Side-chain preferences of a minibinder against a DUF7716 domain

The starting design is a 75-residue minibinder that rests on its target, a DUF7716 domain-containing protein from Flavobacteriaceae, through its first helix, its fourth helix and its C-terminal loop.

Target sequence: MKKFEKFEEVYNYRKSLSNTGWLYIKYDDFQDLENAEYYTFEKGEITPDDMIETDDDVVPRVLYEIDKTITGLVENHIFQAIYENMEETGKDFTLEEKIEALYHYVEEDTFMY

Starting binder sequence: GISPEASYNFLGINPEKTIAALQKEVDKMSEEDRALLESFAAKVAAGGILTEDEVDRLIGLLRKYAPYITSRDLR

The predicted pose of the binder on its target:
């Protein structure tokens, strides 16, 4: 399991994320994605048998045991794609603009850029 | 365990939708990548379940040839 203490850490790690799987956060951390704790797994680290179904989600059991509010934020390959798209514009973006692009995707299921 | 749909959701894609999107882009693909896509398509059409390694490679094709596709299309 990989844990990141803030957005900048997972952003800097983005190219090393597994293609498969998700980034997860605590539900209340959605109010402040900059300072959210992010969780993910390496390829092969978890299997379907490691998942638990809740009323609203299917999450890794180890994350549910840490905090029952942990939920899937975004697929790892989509997280990578958000910032690849931004890089392809050739523009320099602030940390705040990168976070806004993540909010946009999570809320709209489309790329801001 | 969980359903095949839930197993693919946990891995971050829907293989049938991803394969269909990639099939629209085959003219751009190398021969090697076309053969890989065809092998995944044949396995799924036969009722087989892609492994995590196969899903990893399928996502690689998606990012290379159809990067415009969003979660709305893949879930």
């Amino acid at each position: 399991m990989k844990k990141f203490e803030k957005f900048e850490e997972v952003y800097n790690y983005r190219k090393s994320l597994s293609n498969t799987g998700w980034l997860y956060i605590k539900y209340d951390d959605f109010q402040d994605l900059e300072n959210a704790e992010y969780y993910t797994f390496e390829k092969g680290e978890i299997t379907p048998d490691d998942m638990i179904e809740t009323d609203d989600d299917v999450v890794p059991r180890v994350l549910y045991e840490i905090d029952k509010t942990i939920t899937g934020l975004v697929e790892n390959h989509i997280f990578q794609a958000i910032y690849e798209n931004m890089e392809e514009t050739g523009k320099d973006f602030t940390l705040e603009e990168k976070i806004e692009a993540l909010y946009h995707y999570v809320e709209e299921d489309t790329f801001m850029y | 365990g969980i359903s095949p749909e839930a197993s693919y959701n946990f891995l971050g894609i829907n293989p049938e939708k991803t394969i269909a999107a990639l099939q629209k882009e085959v003219d751009k693909m190398s021969e090697e990548d076309r053969a890989l896509l065809e092998s995944f398509a044949a396995k799924v059409a036969a009722g087989g379940i892609l492994t995590e390694d196969e899903v990893d490679r399928l996502i690689g094709l998606l990012r290379k040839y159809a990067p415009y596709i969003t979660s709305r299309d893949l879930r």

The end of the first helix lies against target residues T20 to W22 and a patch around I46, P48 and M51. The fourth helix runs past the target's N19, T20, K43 and H77, and the C-terminal loop reaches its Y105 to F111 stretch. All structures and outcomes here are computed, with no affinity measurement behind them. Each candidate is compared with its parent, the best design up to that point. Mutated residues always belong to the binder, and the partners they touch belong to the target.

The first candidate carries L11->A + T70->S. L11 packs against T20 and shares a backbone hydrogen bond with G21, while T70 rests on Y105 and F111 and bonds to the D109 backbone. With these mutations in place, predicted binding falls sharply. A11 trades its contacts for a backbone bond to H77, S70 keeps only the D109 bond, and the binder's F10 loses much of its packing. Both side chains shrink, so lost nonpolar contact is a likely cause.

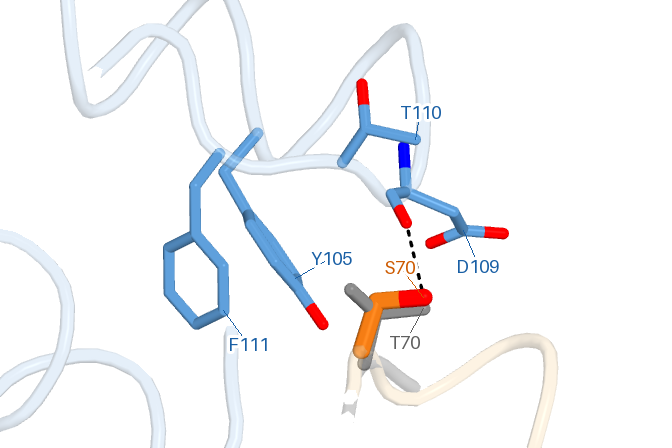
T70->S beside target Y105, D109, T110 and F111, with the old side chain in gray, the new one in orange and target residues in blue. The close-ups each come from a single predicted structure, whose polar contacts are dashed; some don't hold up in repeat predictions, and the text doesn't count them.

L11->M + G12->L changes the same leucine and the adjacent glycine, whose backbone bonds to H77. After these mutations, the binder is predicted to hold the target more loosely than the parent does. M11 only grazes W22, L12 finds no stable partner, and the binder's N9 loses its backbone bond to W22. The segment appears to be unseated, though either mutation could be responsible.

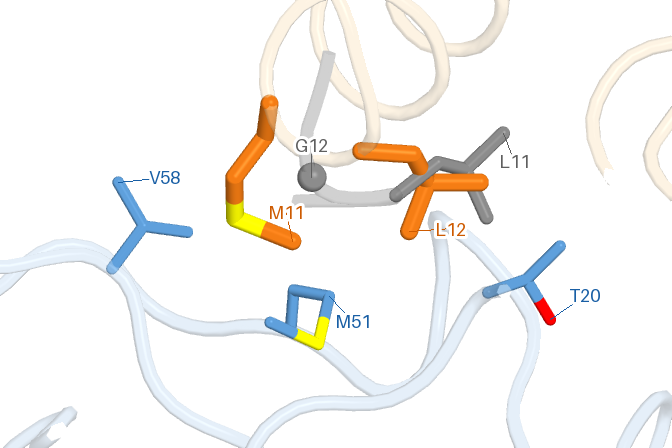
L11->M + G12->L near target T20, M51 and V58, with the old binder laid onto the new pose.

L11->I + R75->E pairs an isomer of that leucine with a charge reversal at R75, which forms a salt bridge with D109. Under these mutations, predicted binding is essentially unaffected. I11 keeps the G21 bond but leaves T20, and the new glutamate makes no lasting contact. The binder's Y8 meanwhile engages target W22 and E75, which may offset the losses.

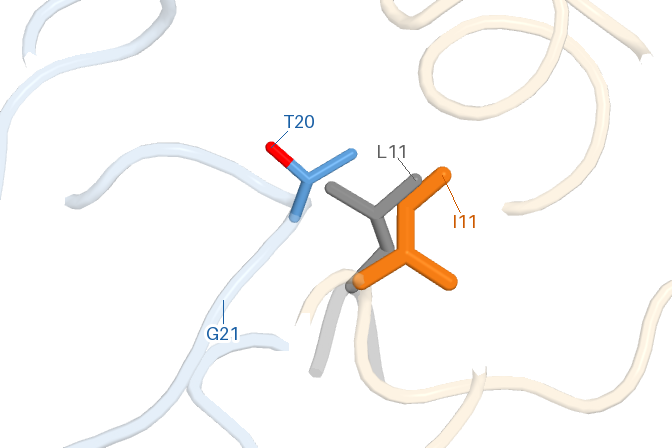
L11->I with target T20 and G21.

In D53->W + I59->S, the aspartate forms a salt bridge with K43 and the isoleucine packs against N19, T20 and H77. As long as this pair is included, the binder is expected to underperform the parent. W53 leans on K43 without pairing its charge, and S59 reaches only N19. The Y8 contacts reappear, but apparently cannot make up for the missing salt bridge and packing.

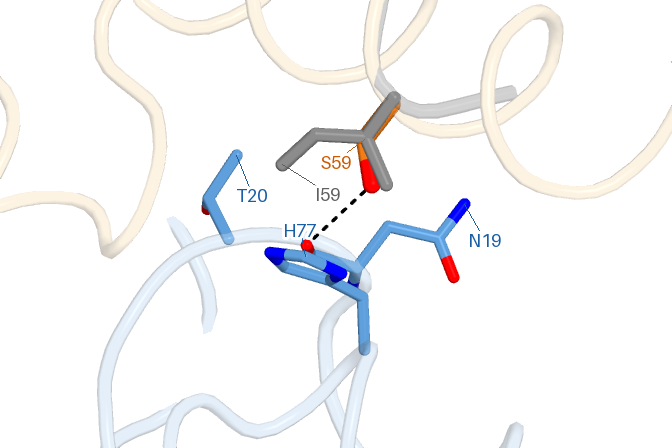
I59->S with target N19, T20 and H77.

I2->V + I59->Q alters that isoleucine again, along with I2, which rests on P48. Applied to the parent, the pair strongly disfavors binding in the model. V2 loses hold of P48, and Q59 hydrogen-bonds to H77 and still touches N19 but no longer T20. A polar bond seems a poor exchange for nonpolar packing at these sites.

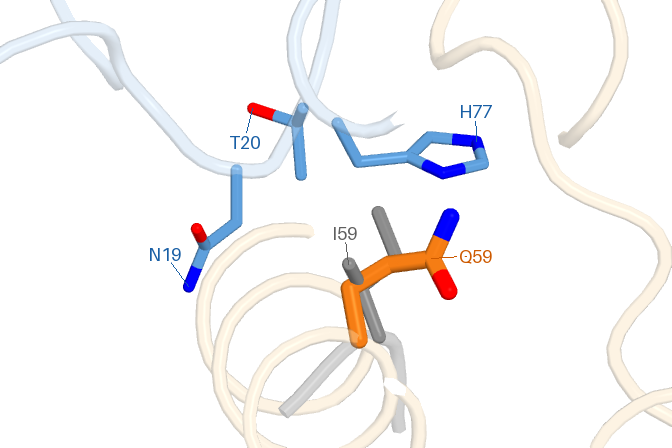
I59->Q with target N19, T20 and H77.

N9->R + E52->Q follows. N9 bonds to W22 through its backbone, and E52 packs against T20 and K43 while hydrogen-bonding to T20 and the G44 backbone. With these mutations in place, predicted binding rises, and the candidate becomes the parent. R9 keeps the W22 bond, packs on V58 and forms a salt bridge with D57. Q52 gives up only the G44 bond, and the binder's Y8 engages W22 and E75. A long cation plausibly suits this acidic part of the target, although its effect is not isolated.

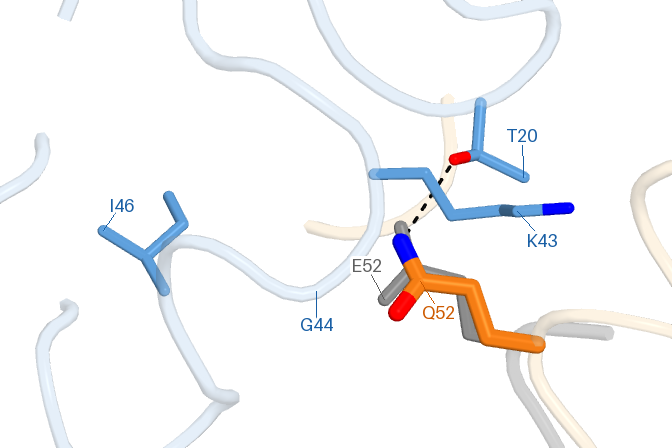
E52->Q with target T20, K43, G44 and I46.

Q52->E + Y68->K reverts the glutamine lying against T20 and K43 and replaces a tyrosine that only brushes F111. After these mutations, the modelled hold on the target is looser than the parent's. E52 recovers the G44 bond and K68 gains a hydrogen bond to N85 and a salt bridge with E88, yet the binder's Y8 disengages. Added polar contacts evidently need not help, and the contacts alone do not settle why.

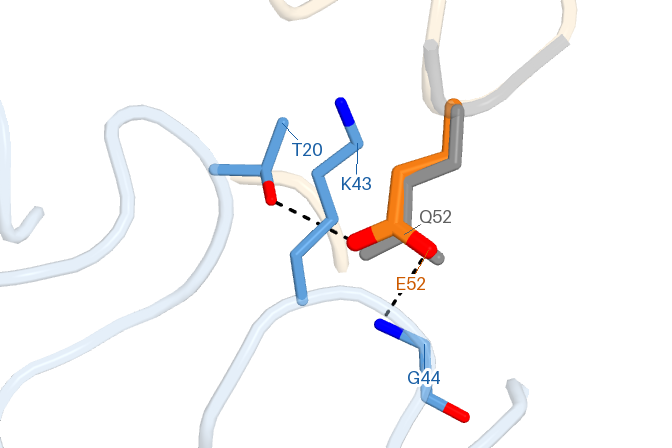
Q52->E with target T20, K43 and G44.

Q52->R + R72->E changes that glutamine and an arginine that bonds to the E108 backbone and packs against D109. Under these mutations, predicted binding is much worse. The pose shifts, R52 barely reaches its surroundings, and E72 sits close to the like-charged D109 despite a backbone bond to it. Repulsion probably contributes there, and perhaps also between R52 and target K43.

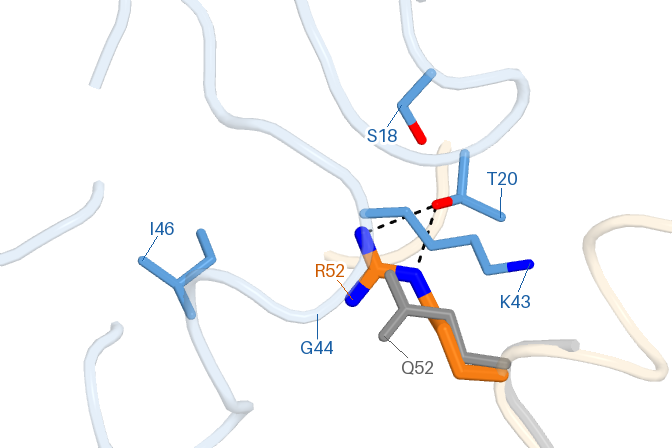
Q52->R with target S18, T20, K43, G44 and I46.

S7->Y + Q52->E combines the reversion beside T20 and K43 with a change at a serine that has no regular partner. As long as both are included, the binder is expected to outbind the parent, and this candidate takes its place. Y7 packs against P48, E52 regains the G44 bond, and the binder's I2 extends to M51, although its Y8 lets go. Aromatic rings pack well on proline, making the tyrosine an attractive explanation, but it is never tested alone.

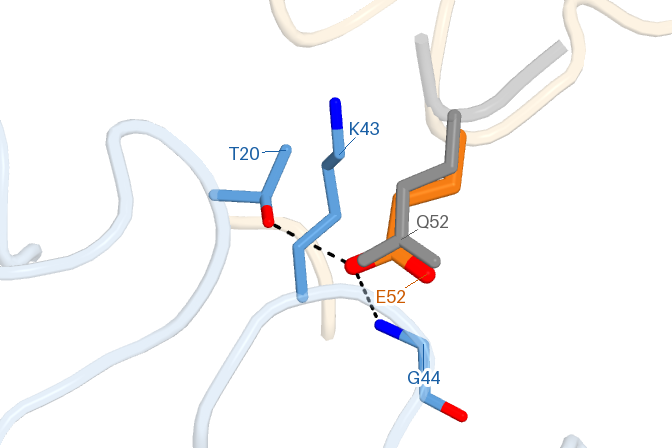
Q52->E with target T20, K43 and G44.

R9->K + R63->N replaces arginines that both meet acidic residues. In the new parent, R9 pairs with D57 and bonds to W22 and the backbone of target D56, while R63 bonds to Q80 and pairs with E84. Applied to the parent, these mutations are predicted to be about binding-neutral. K9 keeps the hydrogen bonds without the salt bridge, and N63 merely skims N19 and H77. Neither salt bridge therefore appears essential.

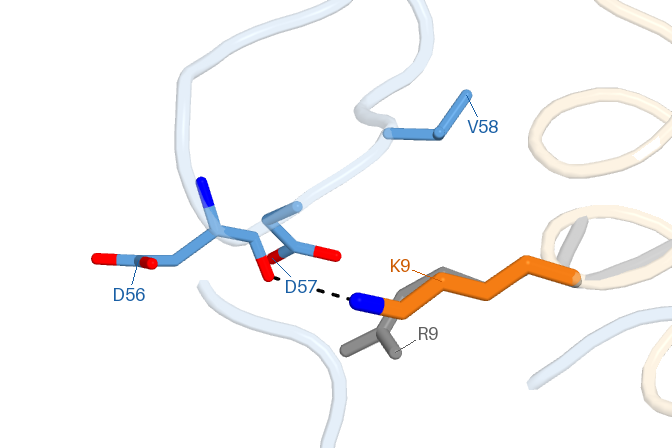
R9->K with target D56, D57 and V58.

G12->L + R72->Y targets the glycine bonded to H77 and the arginine that now pairs with E108 and packs against D109 and T110. With these mutations in place, predicted binding falls steeply. L12 touches W22 and E75, but the H77 bond disappears, as does the backbone bond from the binder's L11 to G21. Y72 scarcely meets D109. Crowding at position 12 and lost charge at 72 could both matter.

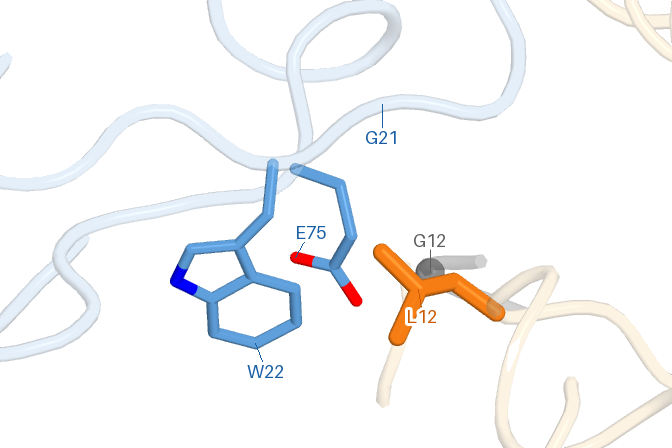
G12->L with target G21, W22 and E75.

I2->L + G12->T varies the same glycine and the isoleucine lying on P48 and M51. After these mutations, the binder is predicted to hold on far more loosely than the parent. L2 spreads onto target E53 and V58, and T12 bonds to N19 and H77 while packing widely. However, the bond between binder L11 and target G21 is lost, as in every candidate that replaces G12. Any side chain here may pry the backbones apart.

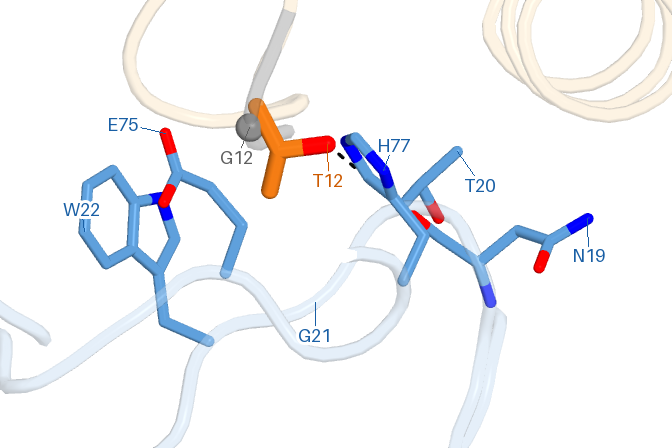
G12->T with target N19, T20, G21, W22, E75 and H77.

L11->I + I69->K changes the leucine at T20 and G21 and an isoleucine in faint contact with F111. Under these mutations, predicted binding is far worse. I11 preserves both contacts, K69 hardly reaches E88, and the binder's T70 slips off Y105. Since L11->I appeared in an earlier neutral candidate, the lysine is the likelier cause, perhaps by unsettling the loop, though the parents differ.

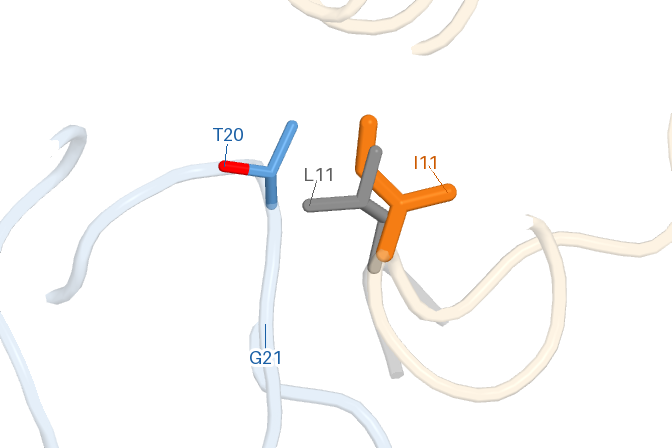
L11->I with target T20 and G21.

In D56->Y + S71->Q, the binder's aspartate bonds to N19 and pairs with K43, while the serine bonds to Y105 through both backbone and side chain. As long as these mutations are included, the binder is expected to fall short of the parent. Y56 packs against N19, T20 and K43 but cannot form the salt bridge. Q71 turns its side chain to E75, and the binder's R72 loses its pairing with E108. Added bulk seems not to replace these polar matches.

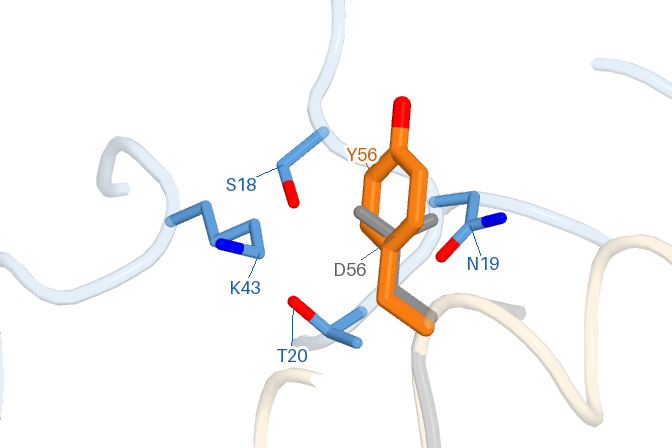
D56->Y with target S18, N19, T20 and K43.

R63->M + S71->N changes that serine and the arginine facing Q80 and E84. Applied to the parent, the pair is predicted to disfavor binding. M63 settles on H77, while N71, like the glutamine, bonds to E75 and keeps only the backbone bond to Y105. The bridge from binder R72 to E108 breaks again. Because R63 was replaced earlier without evident cost, suspicion falls mainly on position 71.

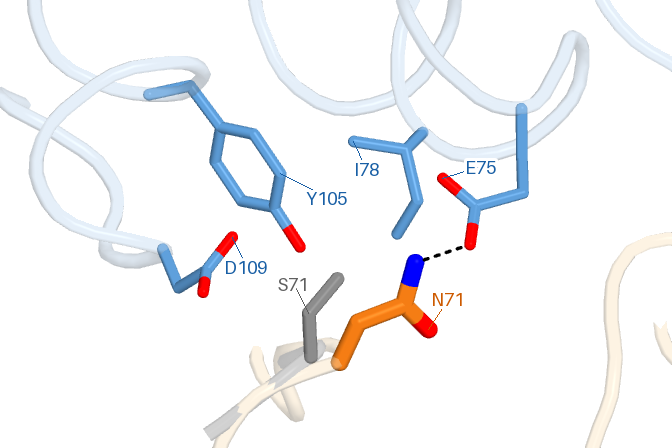
S71->N with target E75, I78, Y105 and D109.

R9->W + I59->A replaces the arginine paired with D57 and the isoleucine spanning N19, T20 and H77. With these mutations in place, predicted binding drops markedly. W9 holds to W22 but abandons target D56 and D57, and A59 touches only N19. The binder's E52 and D56 lose contacts too, suggesting that the fourth helix sits less well without the isoleucine.

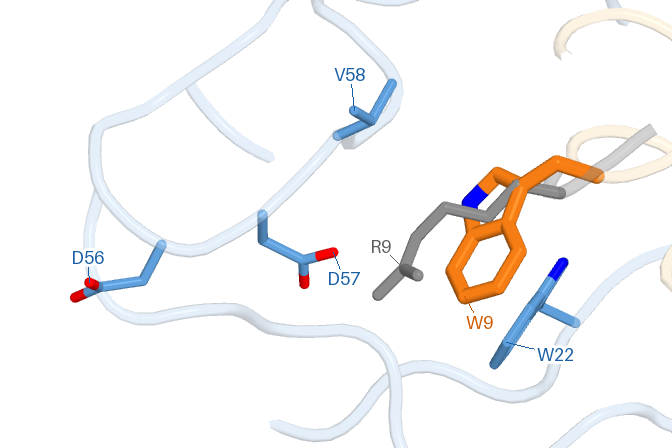
R9->W with target W22, D56, D57 and V58.

G60->S + R72->K alters a glycine that barely meets N19 and the arginine engaged with E108, D109 and T110. After these mutations, the binder is predicted to hold on about as tightly as the parent, which is retained. S60 bonds to N19, and K72 keeps only the packing against D109. The new bond may balance the losses, or positive charge near this acidic stretch may suffice.

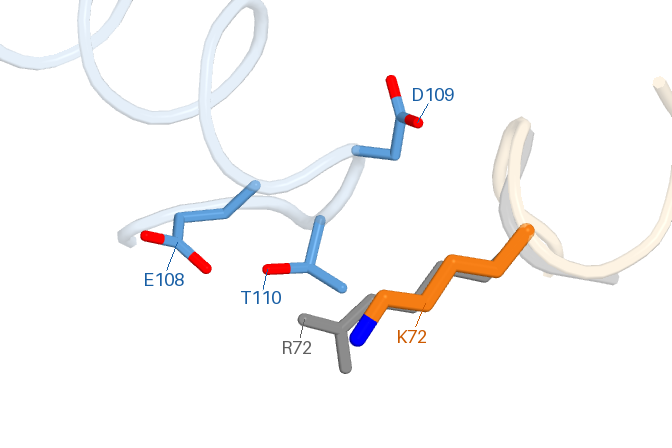
R72->K with target E108, D109 and T110.

The best design overall is thus the parent obtained with S7->Y + Q52->E. It differs from the start only by S7->Y + N9->R, since position 52 has returned to glutamate. Its predicted binding is far better than that of the start, and its interface is modelled with confidence.

Final binder sequence: GISPEAYYRFLGINPEKTIAALQKEVDKMSEEDRALLESFAAKVAAGGILTEDEVDRLIGLLRKYAPYITSRDLR

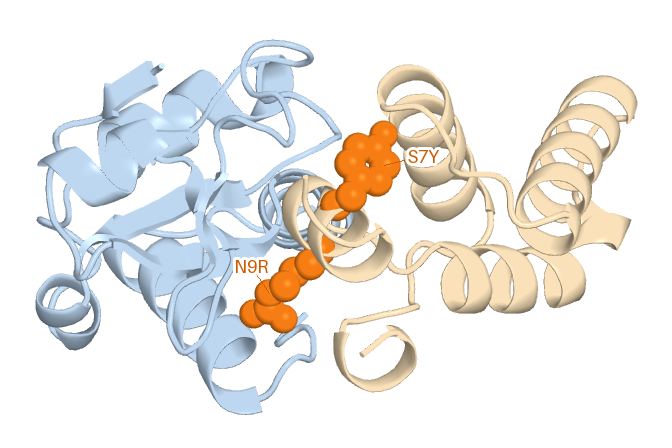
The final complex, with the target in pale blue, the binder in pale orange and the side chains that differ from the start as orange spheres.

Because the mutations come in pairs, the preferences at single positions remain inferences. Around the binder's first helix, the predictions favor nonpolar cover for the target's I46, P48 and M51, supplied by I2, Y7 and F10, and arginine or lysine at position 9 near target D56 and D57. They also favor leucine or possibly isoleucine at 11 and glycine at 12, preserving the backbone bonds to target G21 and H77.

On the fourth helix, they favor isoleucine at 59 against target N19, T20 and H77, aspartates at 53 and 56 facing target K43, and glutamate or glutamine at 52. In the binder's C-terminal loop, they favor I69, T70 and the small S71 near target Y105 and F111, with a cation at 72 beside target E108 and D109. The changes to avoid, on these predictions, are a side chain at 12, a small or polar residue at 59, an amide at 71, and charges that match those of nearby target residues.